The starting design is a 69-residue minibinder that lays its first strand along a strand of its target, a bacterial GNAT family N-acetyltransferase, with helices making side-chain contacts on either side.

Target sequence: MVSNNGFQAGIWYRGDLAGIIGLHSMDSTNKSTSIGYWLGEGHQGKGIMTKVTKALVEYIFTELNLNRVEIRCAENNYKSRAIPERLGFTKEGTLRETEWLYDHYVNHIVYGMVASQWKGHKR

Starting binder: MTKKVRRRFRRYLKNSKETRELLKDLPDDHFLVIFIDEDTGEVSIFQLPKDPEKLEKAFRRQFKRKLKR

Co-folded model of the target and the binder:
């Protein structure tokens, strides 16, 4: 059975929308979930969104007691990819042509983090 | 995230005088969160500190009852 704990959270700083973050799915049987986010265009929010993403990952592993967190980013969206890379996620693969965007297909990079990896880095 | 989700948050902010006032009065060391529970449609508005150590604790407190197993 999959528990639905989905949410969307908008993050504002100094009158600007720094970004949006949420959970896309929850698999309580396999103890896995995915994080999705959108980053605002300005520099004001980039540090905030990394910090919020880190806090959400910490919450997922420590309070929700899940085993795996996944983040998918469009391959050429280097600003979005920087967040899981900064947080030490593993680049697990490329999903080819998984999103129709406007007038063409885009690839997604899959980033994964597991609980043992996350908690091991805190020693 | 879609244009729909971004428009939803901006509309909420435009349509809530209380929320706009909270944003205007926001301390420089905090950011404002508009949280939408996709299961119930309930909206919550709260502040989180930017300081990394304080952020993790405040995040846990605010999300404990909102993110259920």
């Amino acid at each position: 059975m999959v528990s639905n704990n989905g949410f969307q959270a908008g993050i504002w700083y100094r009158g600007d929308l720094a970004g949006i973050i949420g959970l896309h799915s929850m698999d309580s049987t396999n103890k896995s979930t995915s994080i999705g986010y959108w980053l605002g265009e300005g520099h004001q929010g980039k540090g905030i969104m990394t910090k919020v993403t880190k806090a959400l990952v910490e919450y997922i592993f420590t309070e929700l007691n899940l085993n795996r967190v996944e983040i998918r980013c469009a391959e050429n969206n280097y600003k979005s990819r920087a967040i899981p890379e900064r947080l030490g996620f593993t680049k697990e693969g490329t999903l080819r042509e998984t999103e129709w965007l406007y007038d063409h297909y885009v690839n997604h990079i899959v980033y994964g983090m597991v609980a043992s990896q996350w908690k091991g880095h805190k020693r | 995230m879609t244009k729909k989700v971004r428009r939803r948050f901006r509309r909420y902010l435009k349509n809530s005088k209380e929320t706009r006032e909270l944003l205007k009065d926001l301390p420089d060391d905090h950011f404002l969160v508009i949280f939408i529970d996709e299961d119930t449609g309930e909206v919550s508005i709260f502040q989180l500190p930017k300081d990394p150590e304080k952020l993790e604790k405040a995040f846990r407190r605010q999300f404990k009852r909102k993110l259920k197993r």

Binder residues L32, I34, K50 and D28 gather around the target's G10 to Y13 stretch. Backbone hydrogen bonds join binder L32, I34, I36 and E38 to target W12, G10, Q8 and G6, respectively. The binder's first helix reaches target I20 and W38, while its third covers target F7 and the helix bearing Y59.

All structures here are models, and every verdict on whether binding rises, falls or holds comes from computation rather than measurement. Each round mutates the incumbent, the best design so far. Residues belong to the binder unless marked as the target's.

## Round 1: positions 6, 23 and 38

The mutations are R6→M, L23→K and E38→R. R6 lies against target I20 and W38, L23 against target W12 and G15, and E38 along target G6 to Q8. Predicted affinity is far lower, and the starting design stays. The variant finds no reliable placement. Lysine beside target W12 may be costly, but no single mutation can be blamed.

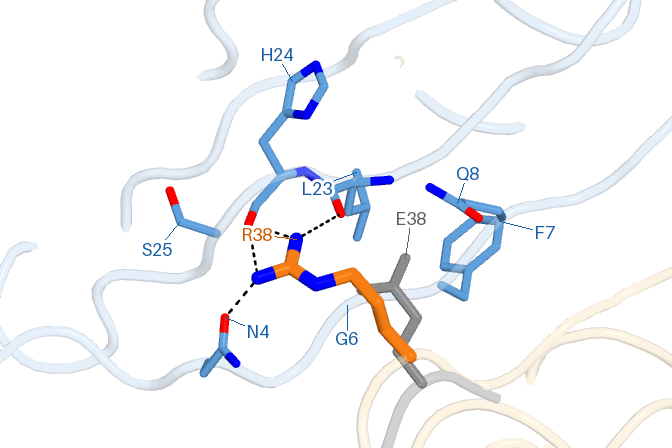
E38→R near target N4, G6, F7 and Q8, with the old side chain gray, the new one orange and target residues blue. Here and below, any dashes link polar atoms that lie close in one sampled model; the text goes by what most predictions agree on, which may be fewer bonds.

## Round 2: position 34

I34→F changes a strand residue that bonds to the backbone of target G10 and touches target W12. This is computed to be strongly unfavorable, with no dependable pose. A rigid ring may not fit beside the tryptophan, and isoleucine's β-branching suits a strand.

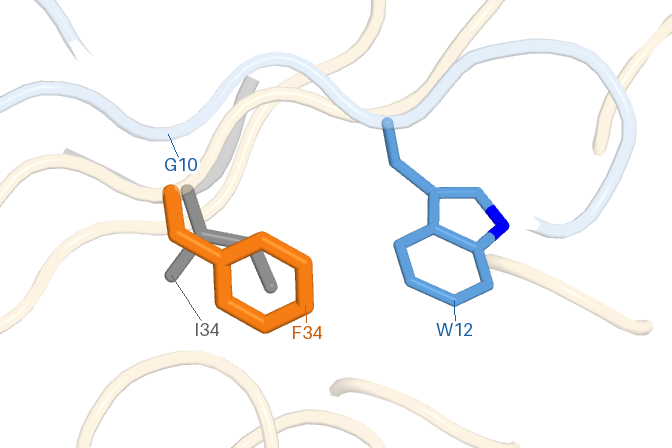
I34→F beside target G10 and W12.

## Round 3: positions 35, 59 and 63

F35→V, F59→W and F63→M come together. F35 touches target F7, F59 meets target A55, L56 and Y59, and F63 contacts target F7 and Y59. Predicted affinity is essentially unchanged, so the incumbent stands. V35 and M63 keep their predecessors' partners, and W59 adds target F7 and V52. This patch seems to accept different hydrophobic shapes, though the mutations could offset one another.

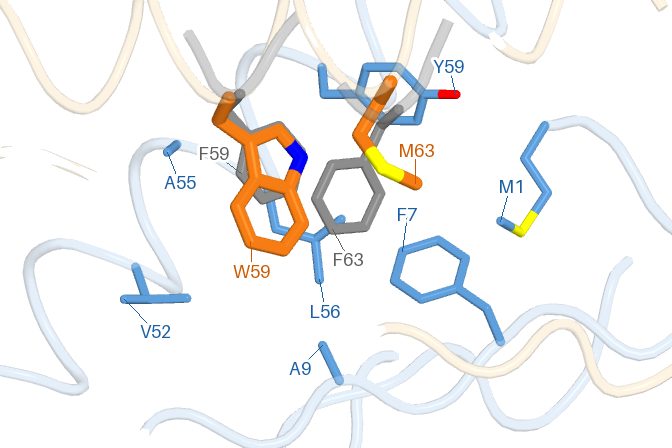
F59→W and F63→M among target F7, V52, A55, L56 and Y59.

## Round 4: positions 36, 39 and 63

This round combines I36→K, D39→K and F63→L. I36 pairs with the backbone of target Q8, D39 touches target N4, and F63 rests on target F7 and Y59. The result is a predicted gain, and all three carry forward.

K36 keeps the strand pairing, while K39 adds a backbone hydrogen bond to target N4 and touches target N5. L63 retains both aromatic partners and also reaches target L56. Longer pairing and a closer hydrophobic fit may both contribute, but this round cannot apportion credit.

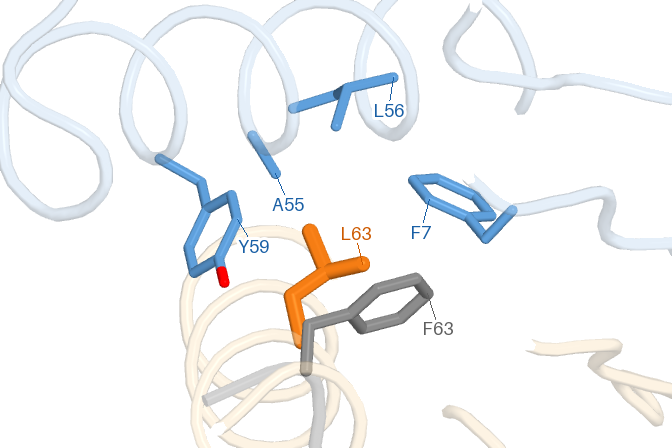
F63→L with target F7, A55, L56 and Y59.

## Round 5: position 64

K64→V replaces a third-helix lysine that lies along target Y59 and forms a salt bridge with target E63. Affinity is expected to fall sharply, and the complex cannot be modelled with confidence. Valine lacks lysine's reach and charge and is a poorer helix former, any of which could matter.

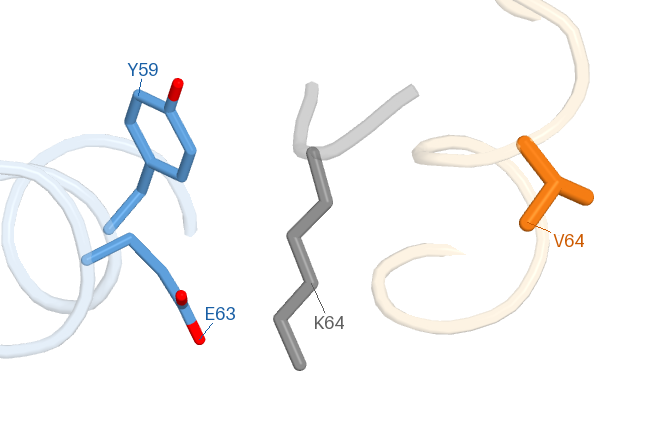
K64→V laid onto the earlier design's pose, near target Y59 and E63.

## Round 6: position 46

F46→Y adds a hydroxyl to a second-strand residue with no persistent target contact. A large predicted loss follows. Y46 also stays off the target, while T19 and L23 lose contact with target W12. The effect is presumably indirect, perhaps through the binder's own packing.

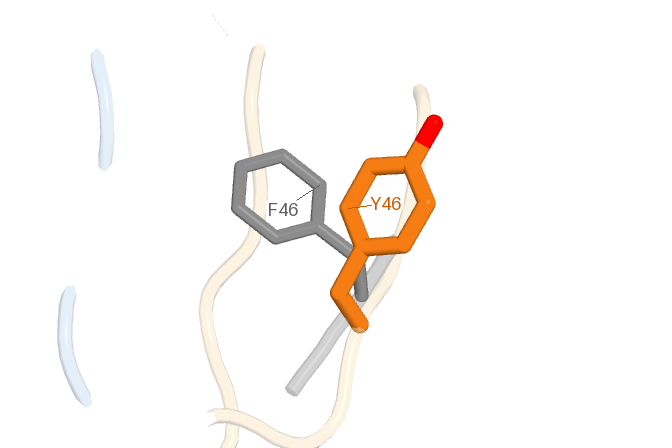
F46→Y, with no target residue close enough to draw.

## Round 7: position 63

L63→R alters the leucine set among target F7, L56 and Y59. The mutation is computed to be highly unfavorable and leaves the binding mode uncertain. Burying a charge among these side chains is the likely cost.

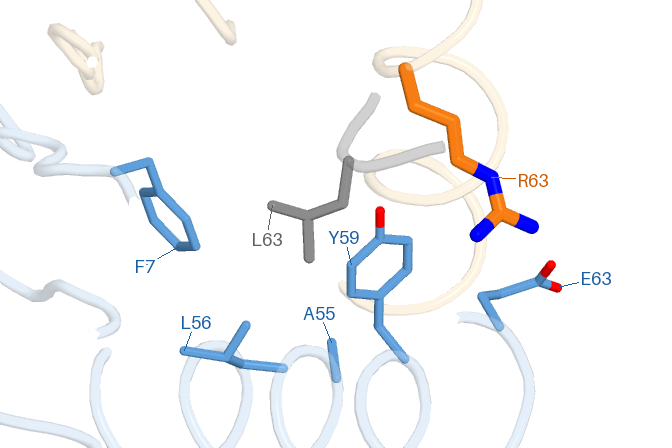
L63→R laid onto the earlier design's pose, with target F7, L56, Y59 and E63.

## Round 8: position 55

L55→W enlarges a third-helix residue that sits against target I48, K51 and V52. Predicted affinity drops steeply, and no trustworthy pose emerges. The indole is probably too bulky for this spot on the target's helix.

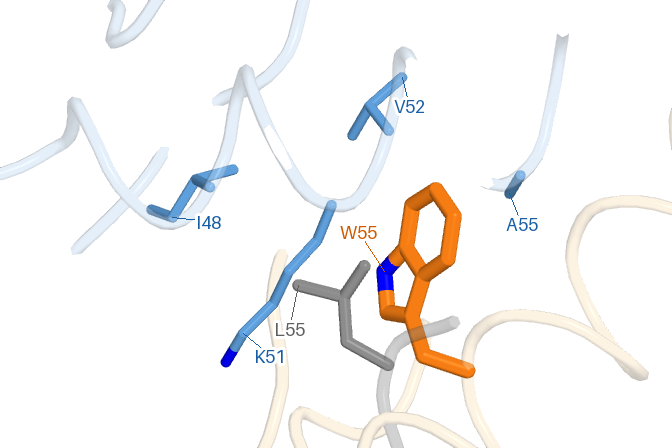
L55→W beside target I48, K51, V52 and A55.

## Round 9: position 15

N15→W changes a first-helix residue that only grazes target W12 and G15. It is expected to reduce affinity and is dropped. The tryptophan makes no lasting target contact, so it apparently adds hydrophobic surface without finding a partner.

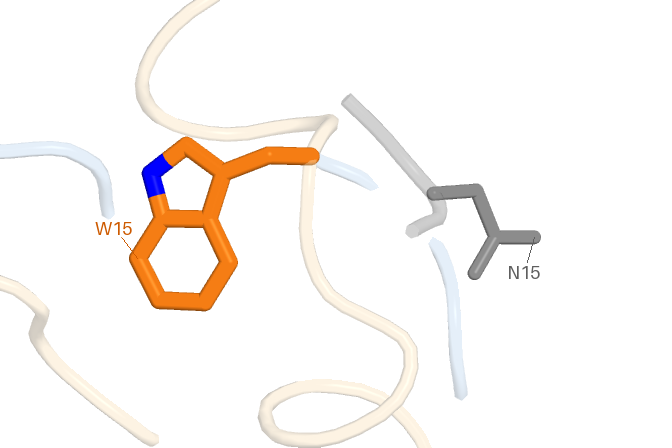
N15→W with the old binder laid onto the new pose and no target residue close enough to draw.

## Round 10: positions 32, 33 and 36

L32→V, V33→L and K36→M all fall on the pairing strand. L32 and K36 bond to the backbones of target W12 and Q8, and V33 touches target I11. The set brings a large predicted loss, with no convincing placement. Altered side-chain shapes may disturb the pairing, though their separate effects are unknown.

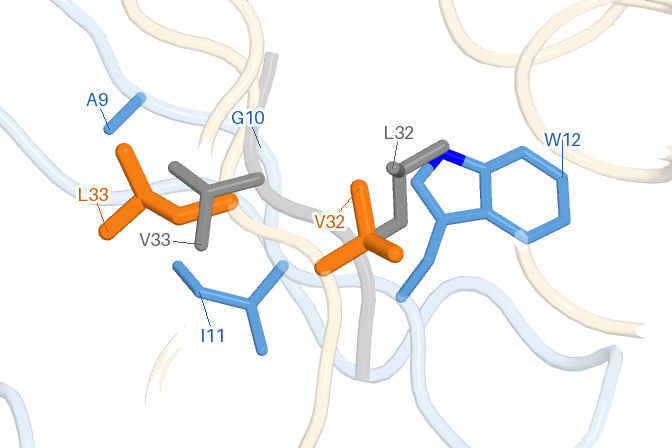
L32→V and V33→L along target A9 to W12.

## Round 11: position 33

V33→I adds one carbon to the residue touching target I11. Predicted affinity is much lower. I33 still meets target I11, and the contacts offer no clear explanation. Space beside the paired strands may be tight.

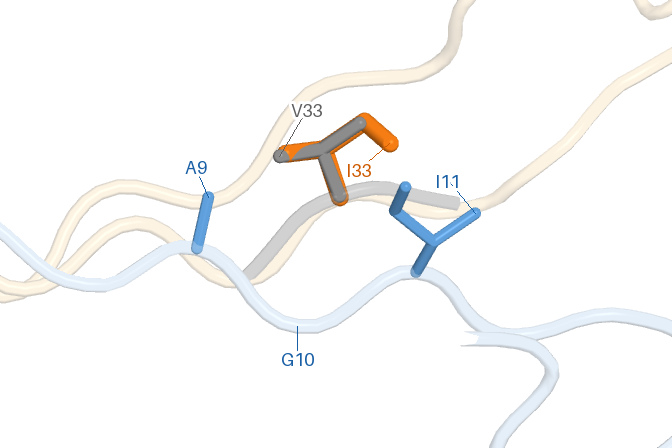
V33→I next to target A9, G10 and I11.

## Round 12: position 60

R60→N shortens a third-helix residue lying against target A55 and E58. Computed affinity holds about level, and R60 stays. N60 touches and hydrogen bonds to target E63 instead, possibly trading one modest surface interaction for another.

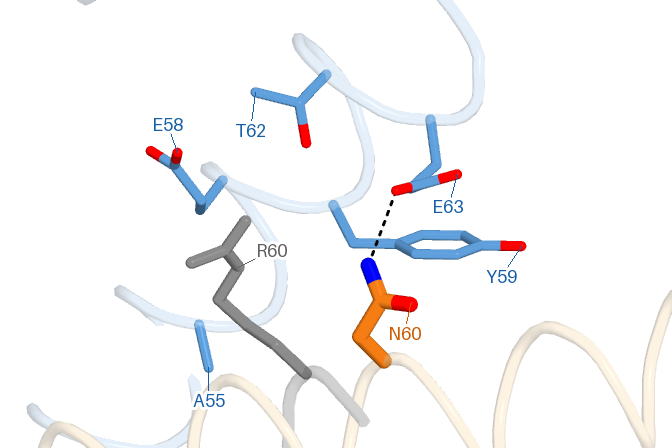
R60→N near target A55, E58, Y59 and E63.

## Round 13: position 63

L63→F puts the starting residue back among target F7, L56 and Y59. This is expected to reduce affinity greatly. F63 keeps both aromatic partners and gains a backbone hydrogen bond to target Y59, but misses target L56. K39 also loses its bond to target N4. Leucine appears to fit this background better, which suggests it contributed in round 4.

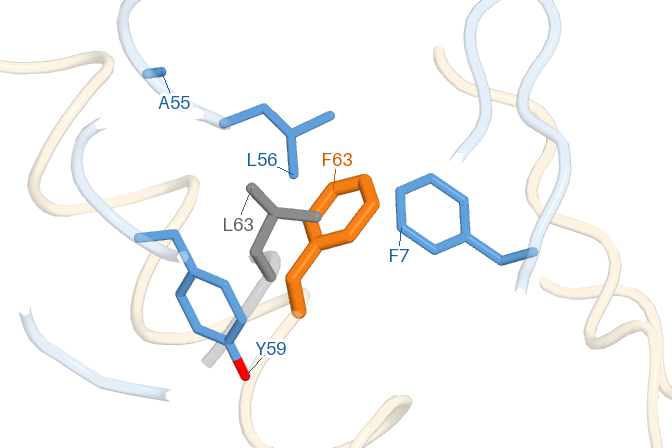
L63→F with target F7, A55, L56 and Y59.

## Round 14: position 60

R60→M removes the charge from the side chain contacting target A55 and E58. The change is computed to be favorable, and M60 joins the incumbent. Methionine keeps both partners and adds target Y59. A flexible nonpolar chain may settle more easily against that ring.

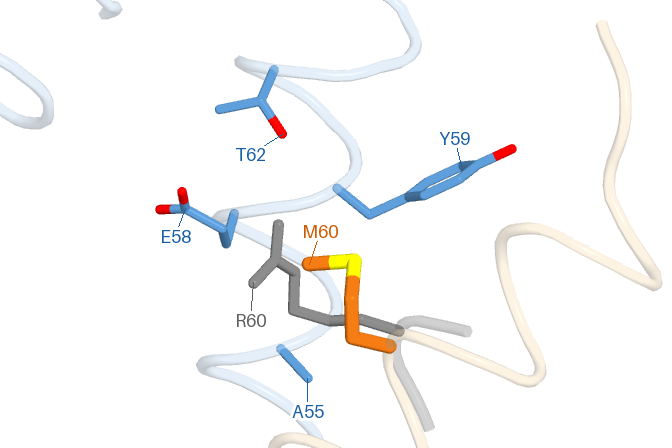
R60→M beside target A55, E58 and Y59.

## Round 15: position 8

R8→M changes a first-helix residue with no regular target contact. Predicted affinity is higher, and the mutation is kept. M8 makes no consistent contact either, although K3 gains a hydrogen bond to target Y102. Removing one charge from a very basic helix might steady it, but the contacts do not establish a cause.

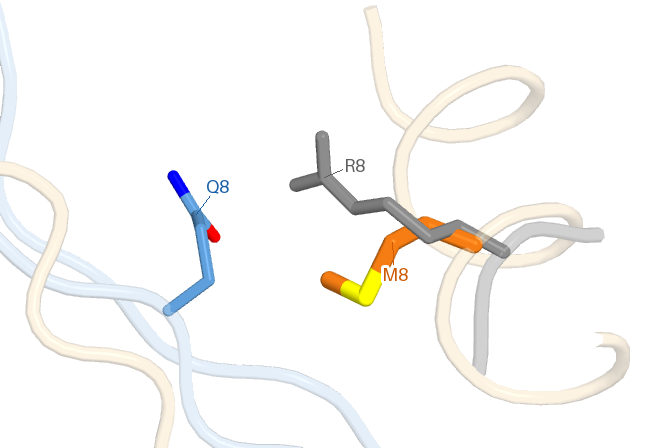
R8→M near target Q8.

## Round 16: position 55

L55→W is applied to the incumbent carrying M8 and M60, where leucine touches target I48, K51 and V52. The predicted loss is large. W55 reaches target K51 and V52 but not target I48, and neighboring E56 loses its salt bridge to target K54. The ring probably shifts the helix, consistent with round 8.

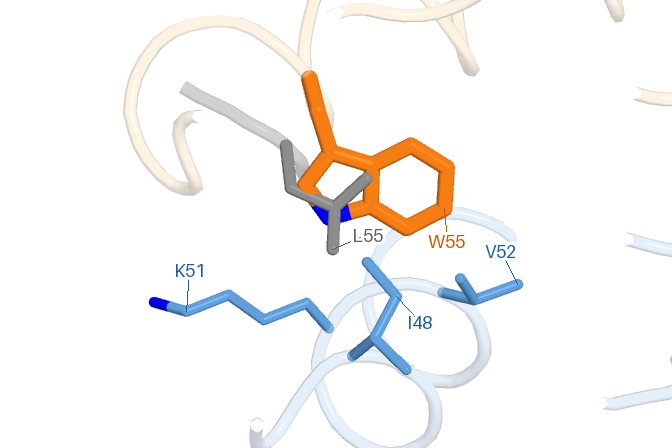
L55→W against target I48, K51 and V52.

## Round 17: position 33

V33→G removes a side chain that here only brushes target A9, G10 and I11. It is computed to be very unfavorable. G33 has only slight contact with target G10, and D28 loses its hydrogen bond to target Y13. Glycine likely loosens the strand. Since isoleucine also fares badly, valine seems to supply both strand preference and the appropriate size.

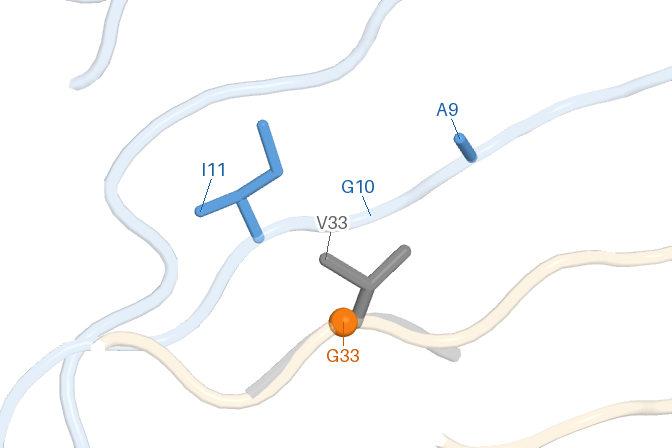
V33→G opposite target A9, G10 and I11.

## Round 18: position 60

M60→R restores arginine where methionine touches target E58 and Y59. Predicted affinity is about the same, so M60 remains. R60 contacts target A55 and E58. The advantage of methionine in round 14 may therefore be modest or depend on the rest of the sequence.

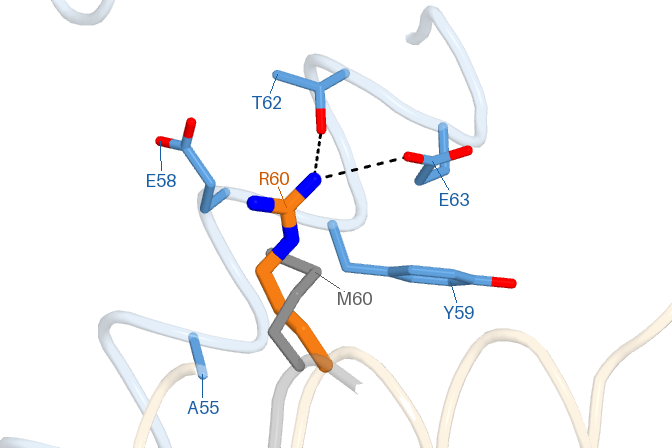
M60→R near target A55, E58, Y59 and E63.

## The resulting design

The best design carries R8→M, I36→K, D39→K, R60→M and F63→L. Its interface is modelled with confidence, and its predicted affinity is far higher than the starting design's.

Final binder: MTKKVRRMFRRYLKNSKETRELLKDLPDDHFLVIFKDEKTGEVSIFQLPKDPEKLEKAFMRQLKRKLKR

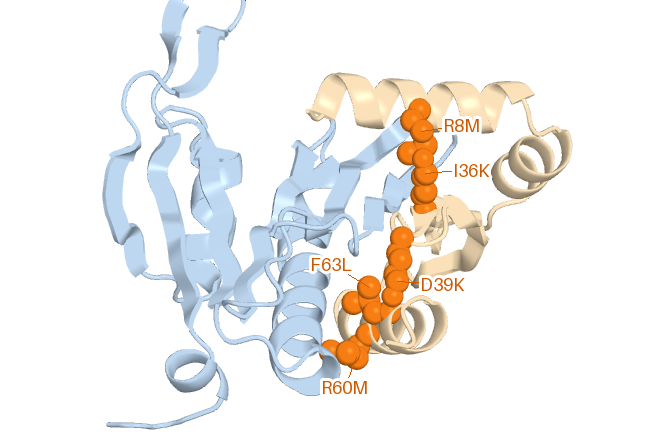
The final complex, with the target pale blue, the binder pale orange and side chains that differ from the start as orange spheres.

## What this target wants

The predictions favor a strand that pairs with the target's backbone from N4 to W12, through binder positions 32, 34, 36, 38 and 39. They prefer valine at 33 and isoleucine over phenylalanine at 34. Binder F9, L13 and L23 provide hydrophobic cover around target I20 and W12.

On the third helix, they favor leucine at 55 against target I48, K51 and V52, and leucine at 63 among target F7, L56 and Y59. Position 59 holds an aromatic residue between them, and lysine at 64 pairs with target E63. Position 60 is more permissive, with at most an edge for methionine.

The models argue against tryptophan at 15 or 55, arginine or phenylalanine at 63, valine at 64, and resizing V33. Residues away from the interface also count: the predictions favor methionine over arginine at 8 and phenylalanine over tyrosine at 46.